Student: The target is a RelE/ParE family toxin from a type II toxin-antitoxin system of unclassified Candidatus Micrarchaeota: MYGIEFDSAWDRYFEKLAPDIQKRIWKKILRIKDGLPGRHLHYGIDYFVEEVGQYRVCYKSFEVKKVRRLYFVGDHKEYEKWMRGL

The starting binder is a nanobody: QVQLQESGGGLVQAGESLRLSCAASGGISSVYALGWFRQAPGKEREFVASIGYLTGKTYAMDFVKGRFTISRDNSKNTLYLQMNSLKPEDTAVYYCAALRDPSRVYSPDEYDYWGQGTQVTVSS

Predicted structure:
């Protein structure tokens, strides 16, 4: 089980989602907290990505301190835009 | 199943302070937010303050800002409401509640679990 942190920009992405999507994302966050293995995002950037339908949740996992920090959530279009700004 | 038990209510004079506690158990690590509501006789249950379980983000109504402070002790699974400068209009039954899924934290209809309530009476 991990501690969960939220990047300062997280609310900007999460709060604009429809209520039913927020519930599905929240359930995924609870699985991330429980240690979901996750899929690495490539290219020298140590992010994990999880999918919820067309939506993507991006986080970092800090194994020494057992914390996962959430940075982004959005649909496929917003995800590609966020990716390009990395 | 989340279970909630309030304590700390009582009779106080205007201007005094009280600290309410809410002991939470069962499935608490899966809730989105914890909140305090109050209900005066003949009135609807009204939102006082809430705190996000994982985020630690707080919301409070303007009528209590500066007087009431919501906080949480993660090690004890206990929610607190510190009430300072109490007024007769603060007289109500105070309820602790838990919101399982993301939703409007101000709306009592969205909350899934409720305590039994604790009476706060403020005399002039």
């Amino acid at each position: 089980m991990y501690g969960i942190e939220f990047d300062s920009a997280w609310d900007r992405y999460f709060e604009k989602l429809a209520p039913d999507i927020q519930k599905r994302i929240w359930k995924k966050i609870l699985r991330i907290k429980d240690g979901l293995p996750g899929r690495h995002l490539h290219y020298g950037i140590d992010y994990f990505v999880e999918e919820v339908g067309q939506y993507r949740v991006c986080y970092k996992s800090f194994e020494v301190k057992k914390v996962r920090r959430l940075y982004f959530v959005g649909d496929h279009k917003e995800y590609e835009k966020w990716m390009r700004g990395l | 199943q989340v279970q909630l038990q309030e304590s700390g209510g009582g009779l106080v004079q205007a201007g005094e302070s009280l600290r309410l506690s809410c002991a939470a158990s069962g499935g608490i690590s899966s809730v989105y937010a914890l909140g305090w509501f109050r209900q005066a006789p003949g009135k609807e249950r009204e939102f006082v303050a809430s705190i996000g379980y994982l985020t630690g983000k707080t919301y409070a109504m303007d009528f209590v800002k500066g007087r009431f402070t919501i906080s949480r002790d993660n090690s004890k699974n206990t929610l607190y409401l510190q009430m300072n400068s109490l007024k007769p209009e603060d007289t109500a039954v105070y309820y602790c509640a838990a919101l399982r899924d993301p939703s409007r934290v101000y709306s009592p209809d969205e909350y899934d679990y409720w305590g039994q309530g604790t009476q706060v009476t403020v005399s002039s």

Where do they meet?

Tutor: The site includes the target's strand residues Ile4 and Phe6 and, on its helices, Phe14, Trp26 and Leu30. Alongside these hydrophobic groups are Gln22, acidic Asp11, Glu15 and Asp34, and basic Lys23, Lys27 and Lys33. Numbering is sequential along each chain, with no antibody scheme. All structures and binding effects here are computed predictions, not laboratory measurements. Each mutant is made from, and compared with, the incumbent, the best design so far.

Student: Is Ser30Leu+Lys57Arg in the binder a gain or a loss for binding?

Tutor: A predicted loss. Ser30 in CDR1 only grazes the target's Trp26 and Leu30, while Lys57 in CDR2 forms salt bridges with its Asp11 and Glu15. The mutant cannot be placed reliably. Arginine keeps the charge but may fit those acids differently, though either change could be responsible.

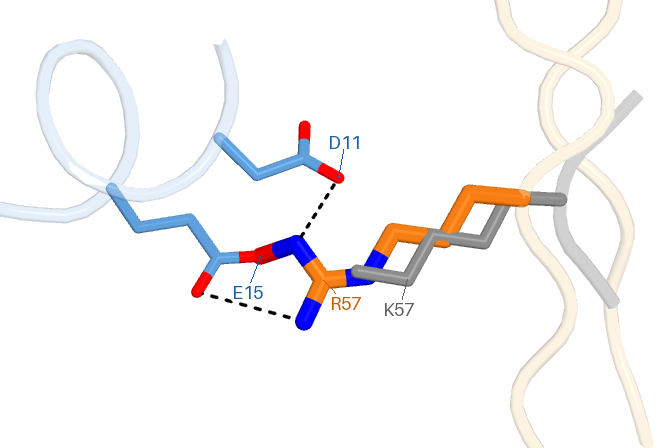
Lys57Arg beside target Asp11 and Glu15, with the old side chain gray, the new one orange and target residues blue. Each close-up shows one of several predicted models, with close polar atoms joined by dashes; the text goes by what most predictions agree on, which may be fewer bonds.

Student: Consider Thr55Arg. Does it raise, lower or preserve binding?

Tutor: It preserves predicted binding. Thr55 in CDR2 rests against the target's Phe6. Arginine keeps that contact and adds a salt bridge to its Asp11, perhaps offset by the cost of restraining a flexible, hydrated side chain. The incumbent stays.

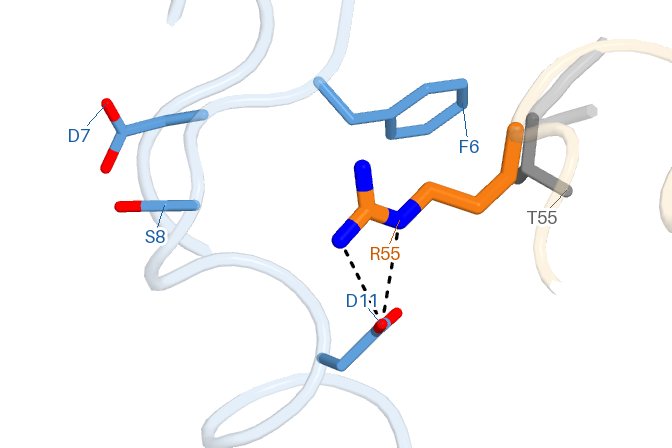
Thr55Arg with target Phe6, Asp7, Ser8 and Asp11.

Student: Does Tyr32Ile+Thr55Ile retain less affinity than the incumbent?

Tutor: Yes, far less is predicted. Tyr32 in CDR1 lies against the target's Phe14 and Trp26, and Thr55 against its Phe6. No dependable complex emerges for the mutant. A branched isoleucine may substitute poorly for a flat ring among aromatics, but the two changes are not separated.

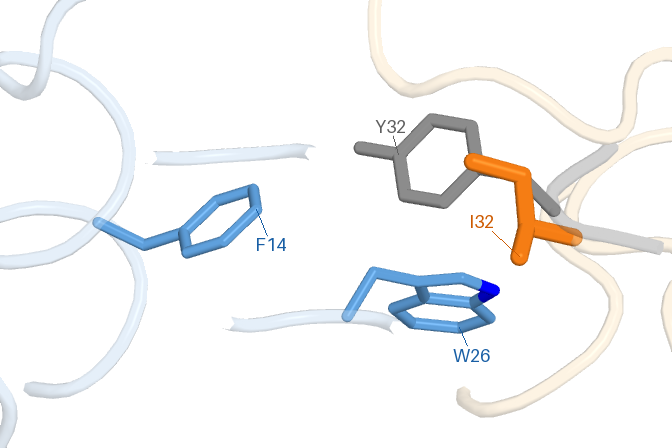
Tyr32Ile, overlaid on the earlier pose, with target Phe14 and Trp26.

Student: Choose one label for Tyr59Leu: beneficial, detrimental or neutral.

Tutor: Neutral, as modelled. Tyr59 in CDR2 just brushes the target's Glu15, and leucine makes no lasting contact. This ring seems to contribute little, and the change is not kept.

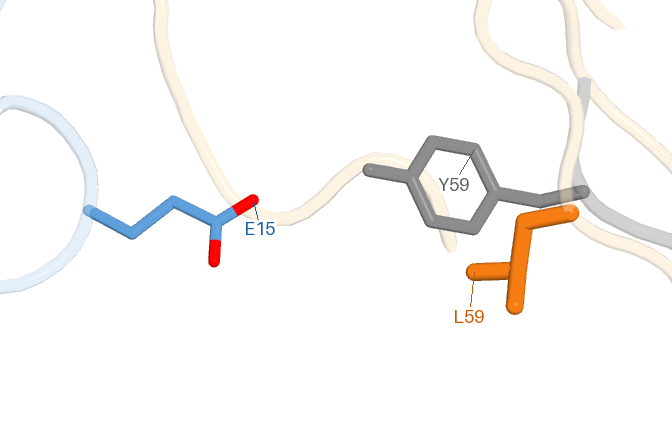
Tyr59Leu with target Glu15.

Student: Does Leu54Met+Pro102Met make this a weaker binder?

Tutor: Yes, weaker by prediction. Leu54 in CDR2 nestles among the target's Ile4, Phe6, Trp26 and Lys33, and Pro102 in CDR3 meets its Phe14, Gln22, Lys23 and Trp26. The mutant's placement is uncertain. Methionine is hydrophobic but flexible, so shape or rigidity probably matters at one or both positions.

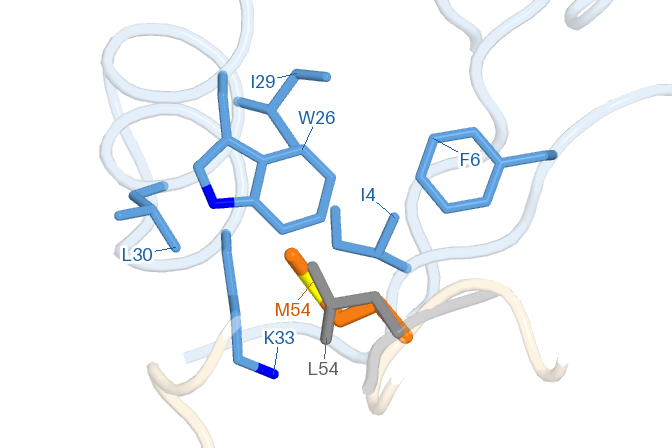
Leu54Met among target Ile4, Phe6, Trp26 and Lys33.

Student: Following Lys57Leu+Asp101Asn+Pro102Met, how does the binder compare with the incumbent?

Tutor: It is expected to bind far worse. Leucine cannot make Lys57's salt bridges, asparagine removes a CDR3 negative charge beside the target's Lys23, and methionine replaces the well-surrounded proline. Any of these could hurt, and there is no trustworthy pose to distinguish them.

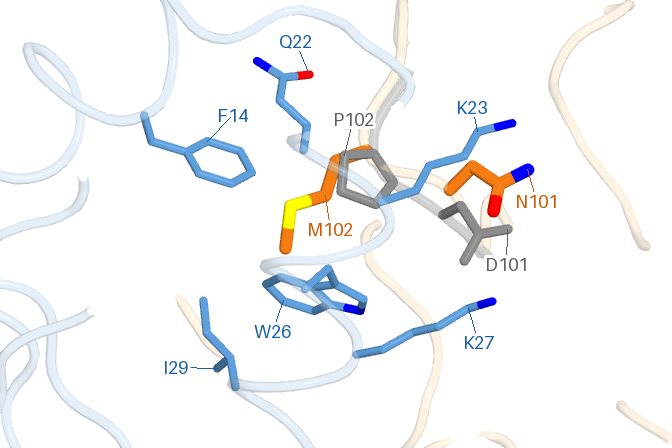
Pro102Met and Asp101Asn, overlaid on the earlier pose, with target Phe14, Gln22, Lys23, Trp26 and Lys27.

Student: Is Ser30Arg+Leu54Gln a gain or a loss?

Tutor: A large predicted loss. Ser30 has little contact to give up, whereas glutamine would put a polar amide into Leu54's hydrophobic surroundings. That makes Leu54Gln the likelier cause, but only by inference, since the mutant finds no convincing position on the target.

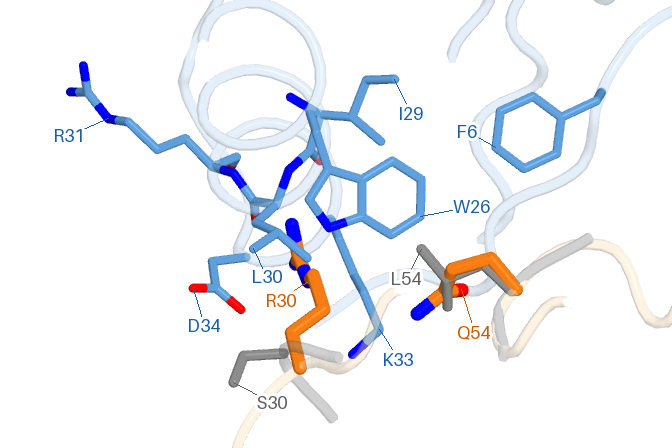
Leu54Gln and Ser30Arg, overlaid on the earlier pose, with target Phe6, Trp26, Leu30, Lys33 and Asp34.

Student: Consider Thr55Trp+Thr58Ile. Does it raise, lower or preserve binding?

Tutor: It preserves it, as computed. Trp55 keeps the contact with the target's Phe6 and reaches its Phe14, while CDR2 position 58 makes no stable contact either way. There appears to be room for bulk at 55, but the added contact brings no evident benefit, and neither change is kept.

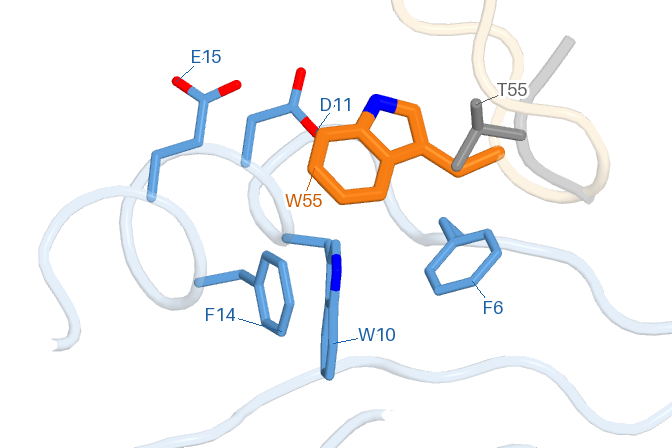
Thr55Trp with target Phe6, Trp10, Asp11 and Phe14.

Student: Does Tyr32Met+Leu54Tyr+Pro102Glu retain less affinity than the incumbent?

Tutor: Yes, much less in the prediction. All three original residues touch the target's Trp26. The mutant, which has no reliable pose, removes a ring at 32, enlarges 54 and puts a charge at 102. Together these plausibly spoil the fit around that tryptophan.

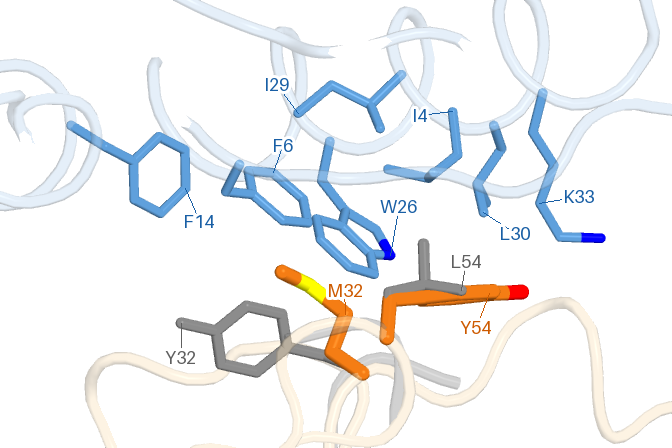
Leu54Tyr and Tyr32Met, overlaid on the earlier pose, with target Ile4, Phe6, Phe14 and Trp26.

Student: Which label suits Asp101Glu: beneficial, detrimental or neutral?

Tutor: Beneficial for predicted binding, so this becomes the incumbent. Both acids lie against the target's Lys23, so the contacts do not explain the gain. Glutamate's extra methylene may bring its charge into a better position near the target's Lys23 and Lys27.

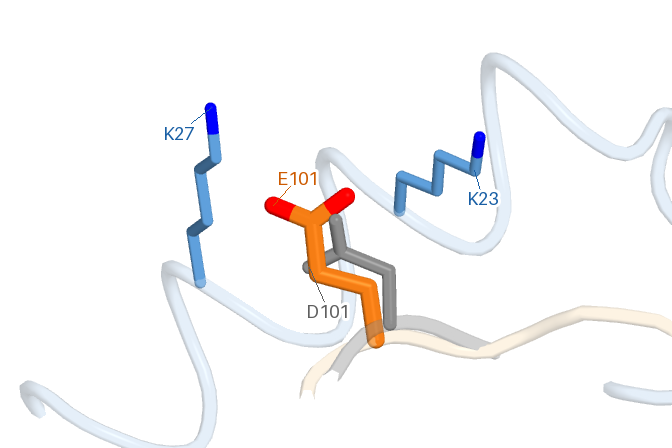
Asp101Glu with target Lys23 and Lys27.

Student: Does Ser29Asn+Val31Ala+Glu101Asp make it a weaker binder?

Tutor: Yes, it is modelled as weaker. In CDR1, position 29 keeps a faint contact with the target's Leu30 and loses one with its Lys33, while 31 still skims its Trp26. Asp101 remains against the target's Lys23. Undoing the glutamate gain is the simplest explanation, though the other changes may contribute.

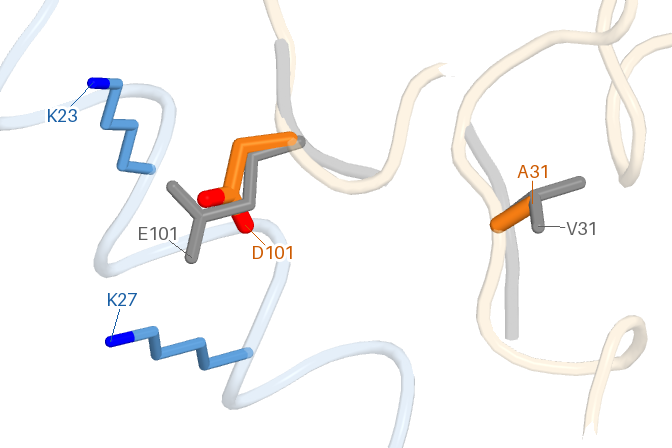
Glu101Asp and Val31Ala with target Lys23 and Lys27.

Student: Following Arg100Leu, how does the binder compare with the incumbent?

Tutor: It is predicted to bind comparably. Either residue at this CDR3 position makes only glancing contact with the target's Trp26, suggesting that the positive charge is dispensable. The incumbent keeps Arg100.

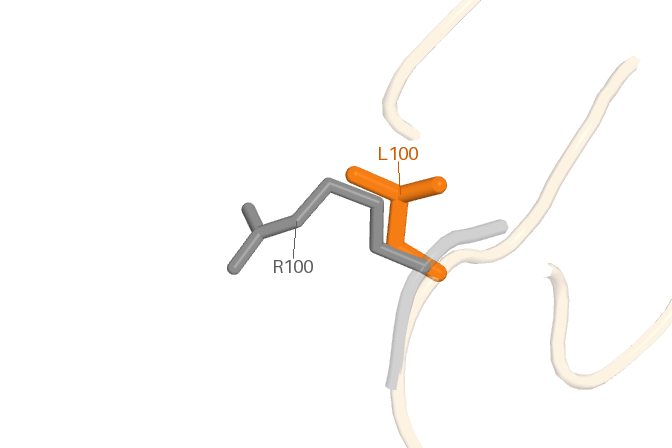
Arg100Leu, with no target residue near enough to be drawn.

Student: Is Glu101Gly+Pro102Val+Glu110Asp a gain or a loss?

Tutor: A large computed loss. Glycine removes the acid beside the target's Lys23, and valine replaces the proline against its Phe14 and Trp26. Glu110, also in CDR3, has no persistent contact to lose. The mutant's pose is unresolved, but gaining glycine while losing proline could well loosen the loop.

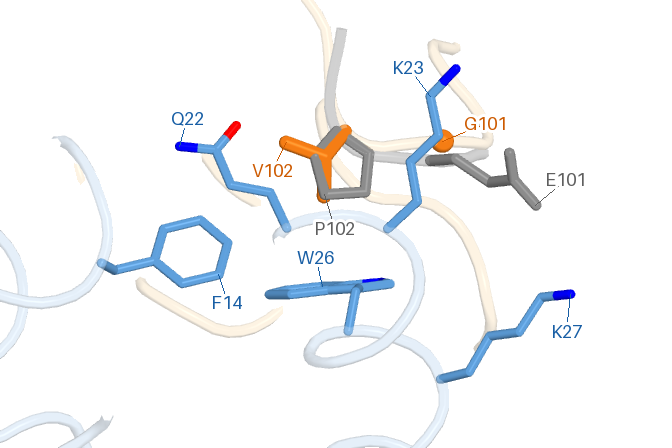
Pro102Val and Glu101Gly with target Phe14, Gln22, Lys23, Trp26 and Lys27.

Student: Consider Ser30Arg+Arg100Leu. Does it raise, lower or preserve binding?

Tutor: It raises predicted binding, and both changes enter the incumbent. Where serine hardly reaches the target, Arg30 lies along its Leu30 and forms a salt bridge with its Asp34. Leu100 gains a backbone hydrogen bond to the target's Trp26. Since Arg100Leu alone is neutral, Arg30 seems to make the difference, possibly with help from Leu100. This also strengthens the suspicion against Leu54Gln earlier.

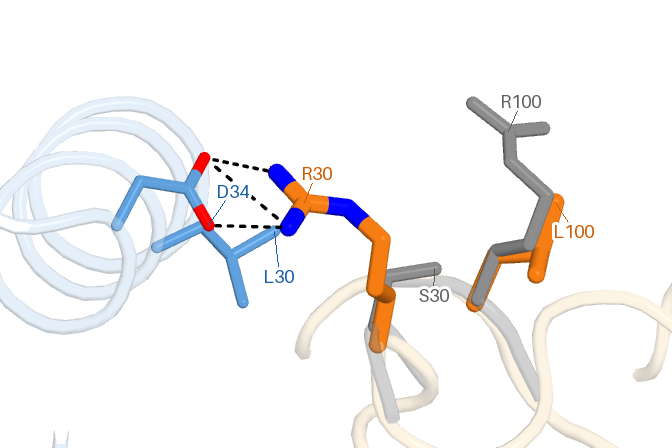
Ser30Arg and Arg100Leu with target Leu30 and Asp34.

Student: Does Arg30Ser+Glu101Asp retain less affinity than this incumbent?

Tutor: Yes, far less, as modelled. Serine gives up the bridge to the target's Asp34, and Leu100 loses its hydrogen bond despite being unchanged. Asp101 settles against the target's Lys23, whereas Glu101 lightly touches its Lys23, Trp26 and Lys27. Two favorable changes are reversed, and both probably matter.

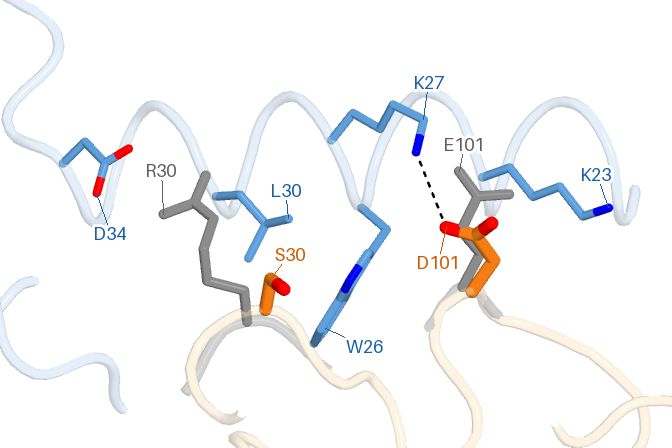
Glu101Asp and Arg30Ser with target Lys23, Trp26, Lys27, Leu30 and Asp34.

Student: Choose a label for Ile28Val+Gly52Leu+Thr55Arg: beneficial, detrimental or neutral.

Tutor: Beneficial by prediction, and all three are carried forward. Arg55 keeps the contact with the target's Phe6 and adds a salt bridge to its Asp11. Positions 28 in CDR1 and 52 in CDR2 make no sustained target contact before or after. Thr55Arg alone forms the same bridge in the starting design without a gain, so its companions may shape the loops, or the changes already adopted may let the bridge count.

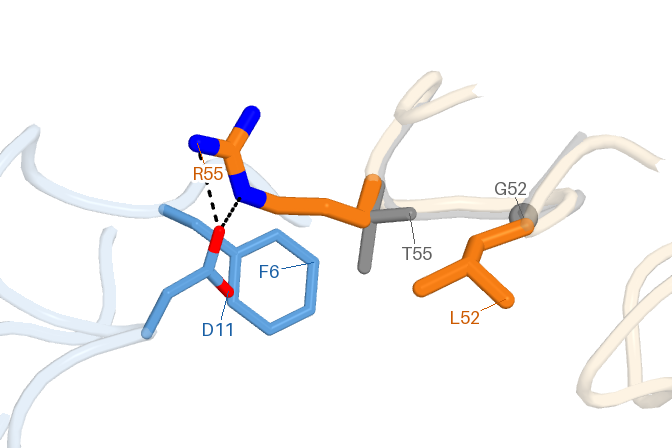
Thr55Arg and Gly52Leu with target Phe6 and Asp11.

Student: Does Tyr32Lys+Leu54Phe+Glu101Lys make it a weaker binder?

Tutor: Yes, it is expected to be far weaker. In the incumbent, Tyr32 and Leu54 both meet the target's Trp26, and Glu101 now forms a salt bridge with its Lys27. The mutant has no credible placement. A charge against tryptophan, crowding at 54 and repulsion between lysines are all possible causes.

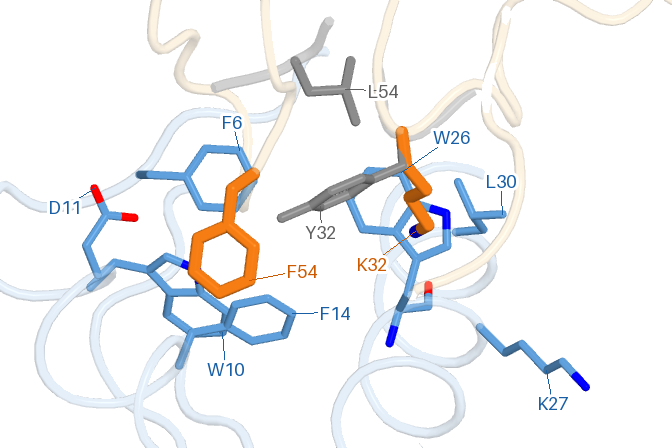
Leu54Phe and Tyr32Lys, overlaid on the earlier pose, with target Phe6, Phe14, Trp26 and Leu30.

Student: Which design comes out best overall?

Tutor: The one carrying Ile28Val+Ser30Arg+Gly52Leu+Thr55Arg+Arg100Leu+Asp101Glu. It is predicted to bind far better than the start, with moderate confidence in its interface. Its sequence is: QVQLQESGGGLVQAGESLRLSCAASGGVSRVYALGWFRQAPGKEREFVASILYLRGKTYAMDFVKGRFTISRDNSKNTLYLQMNSLKPEDTAVYYCAALLEPSRVYSPDEYDYWGQGTQVTVSS

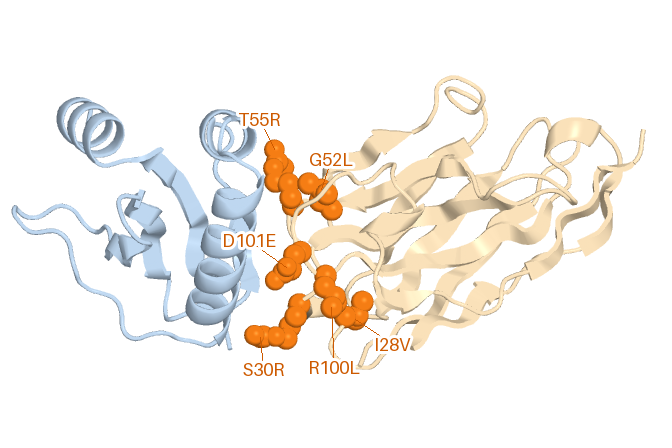
The final complex, with the target pale blue, the binder pale orange and side chains that differ from the start as orange spheres.

Student: What does this target want from a binder?

Tutor: The predictions favor a closely fitted hydrophobic center, with the binder's Tyr32, Leu54 and Pro102 around the target's Trp26. Leu54 also covers the target's Ile4 and Phe6, and Pro102 its Phe14. Every mutant that alters this trio fares worse, although none of the three is changed alone.

Around that center, they favor long side chains of complementary charge: binder Arg30 for target Asp34, Arg55 for Asp11, Lys57 for Glu15 and Glu101 for Lys27. The binder's Leu100 adds a backbone hydrogen bond that appears to depend on the surrounding changes.

They argue against putting polar, charged or differently shaped residues into the center, and against shortening Glu101 or giving up its negative charge. Binder positions 55 and 59 are more tolerant, but as 55 shows, an extra contact does not by itself mean better predicted binding.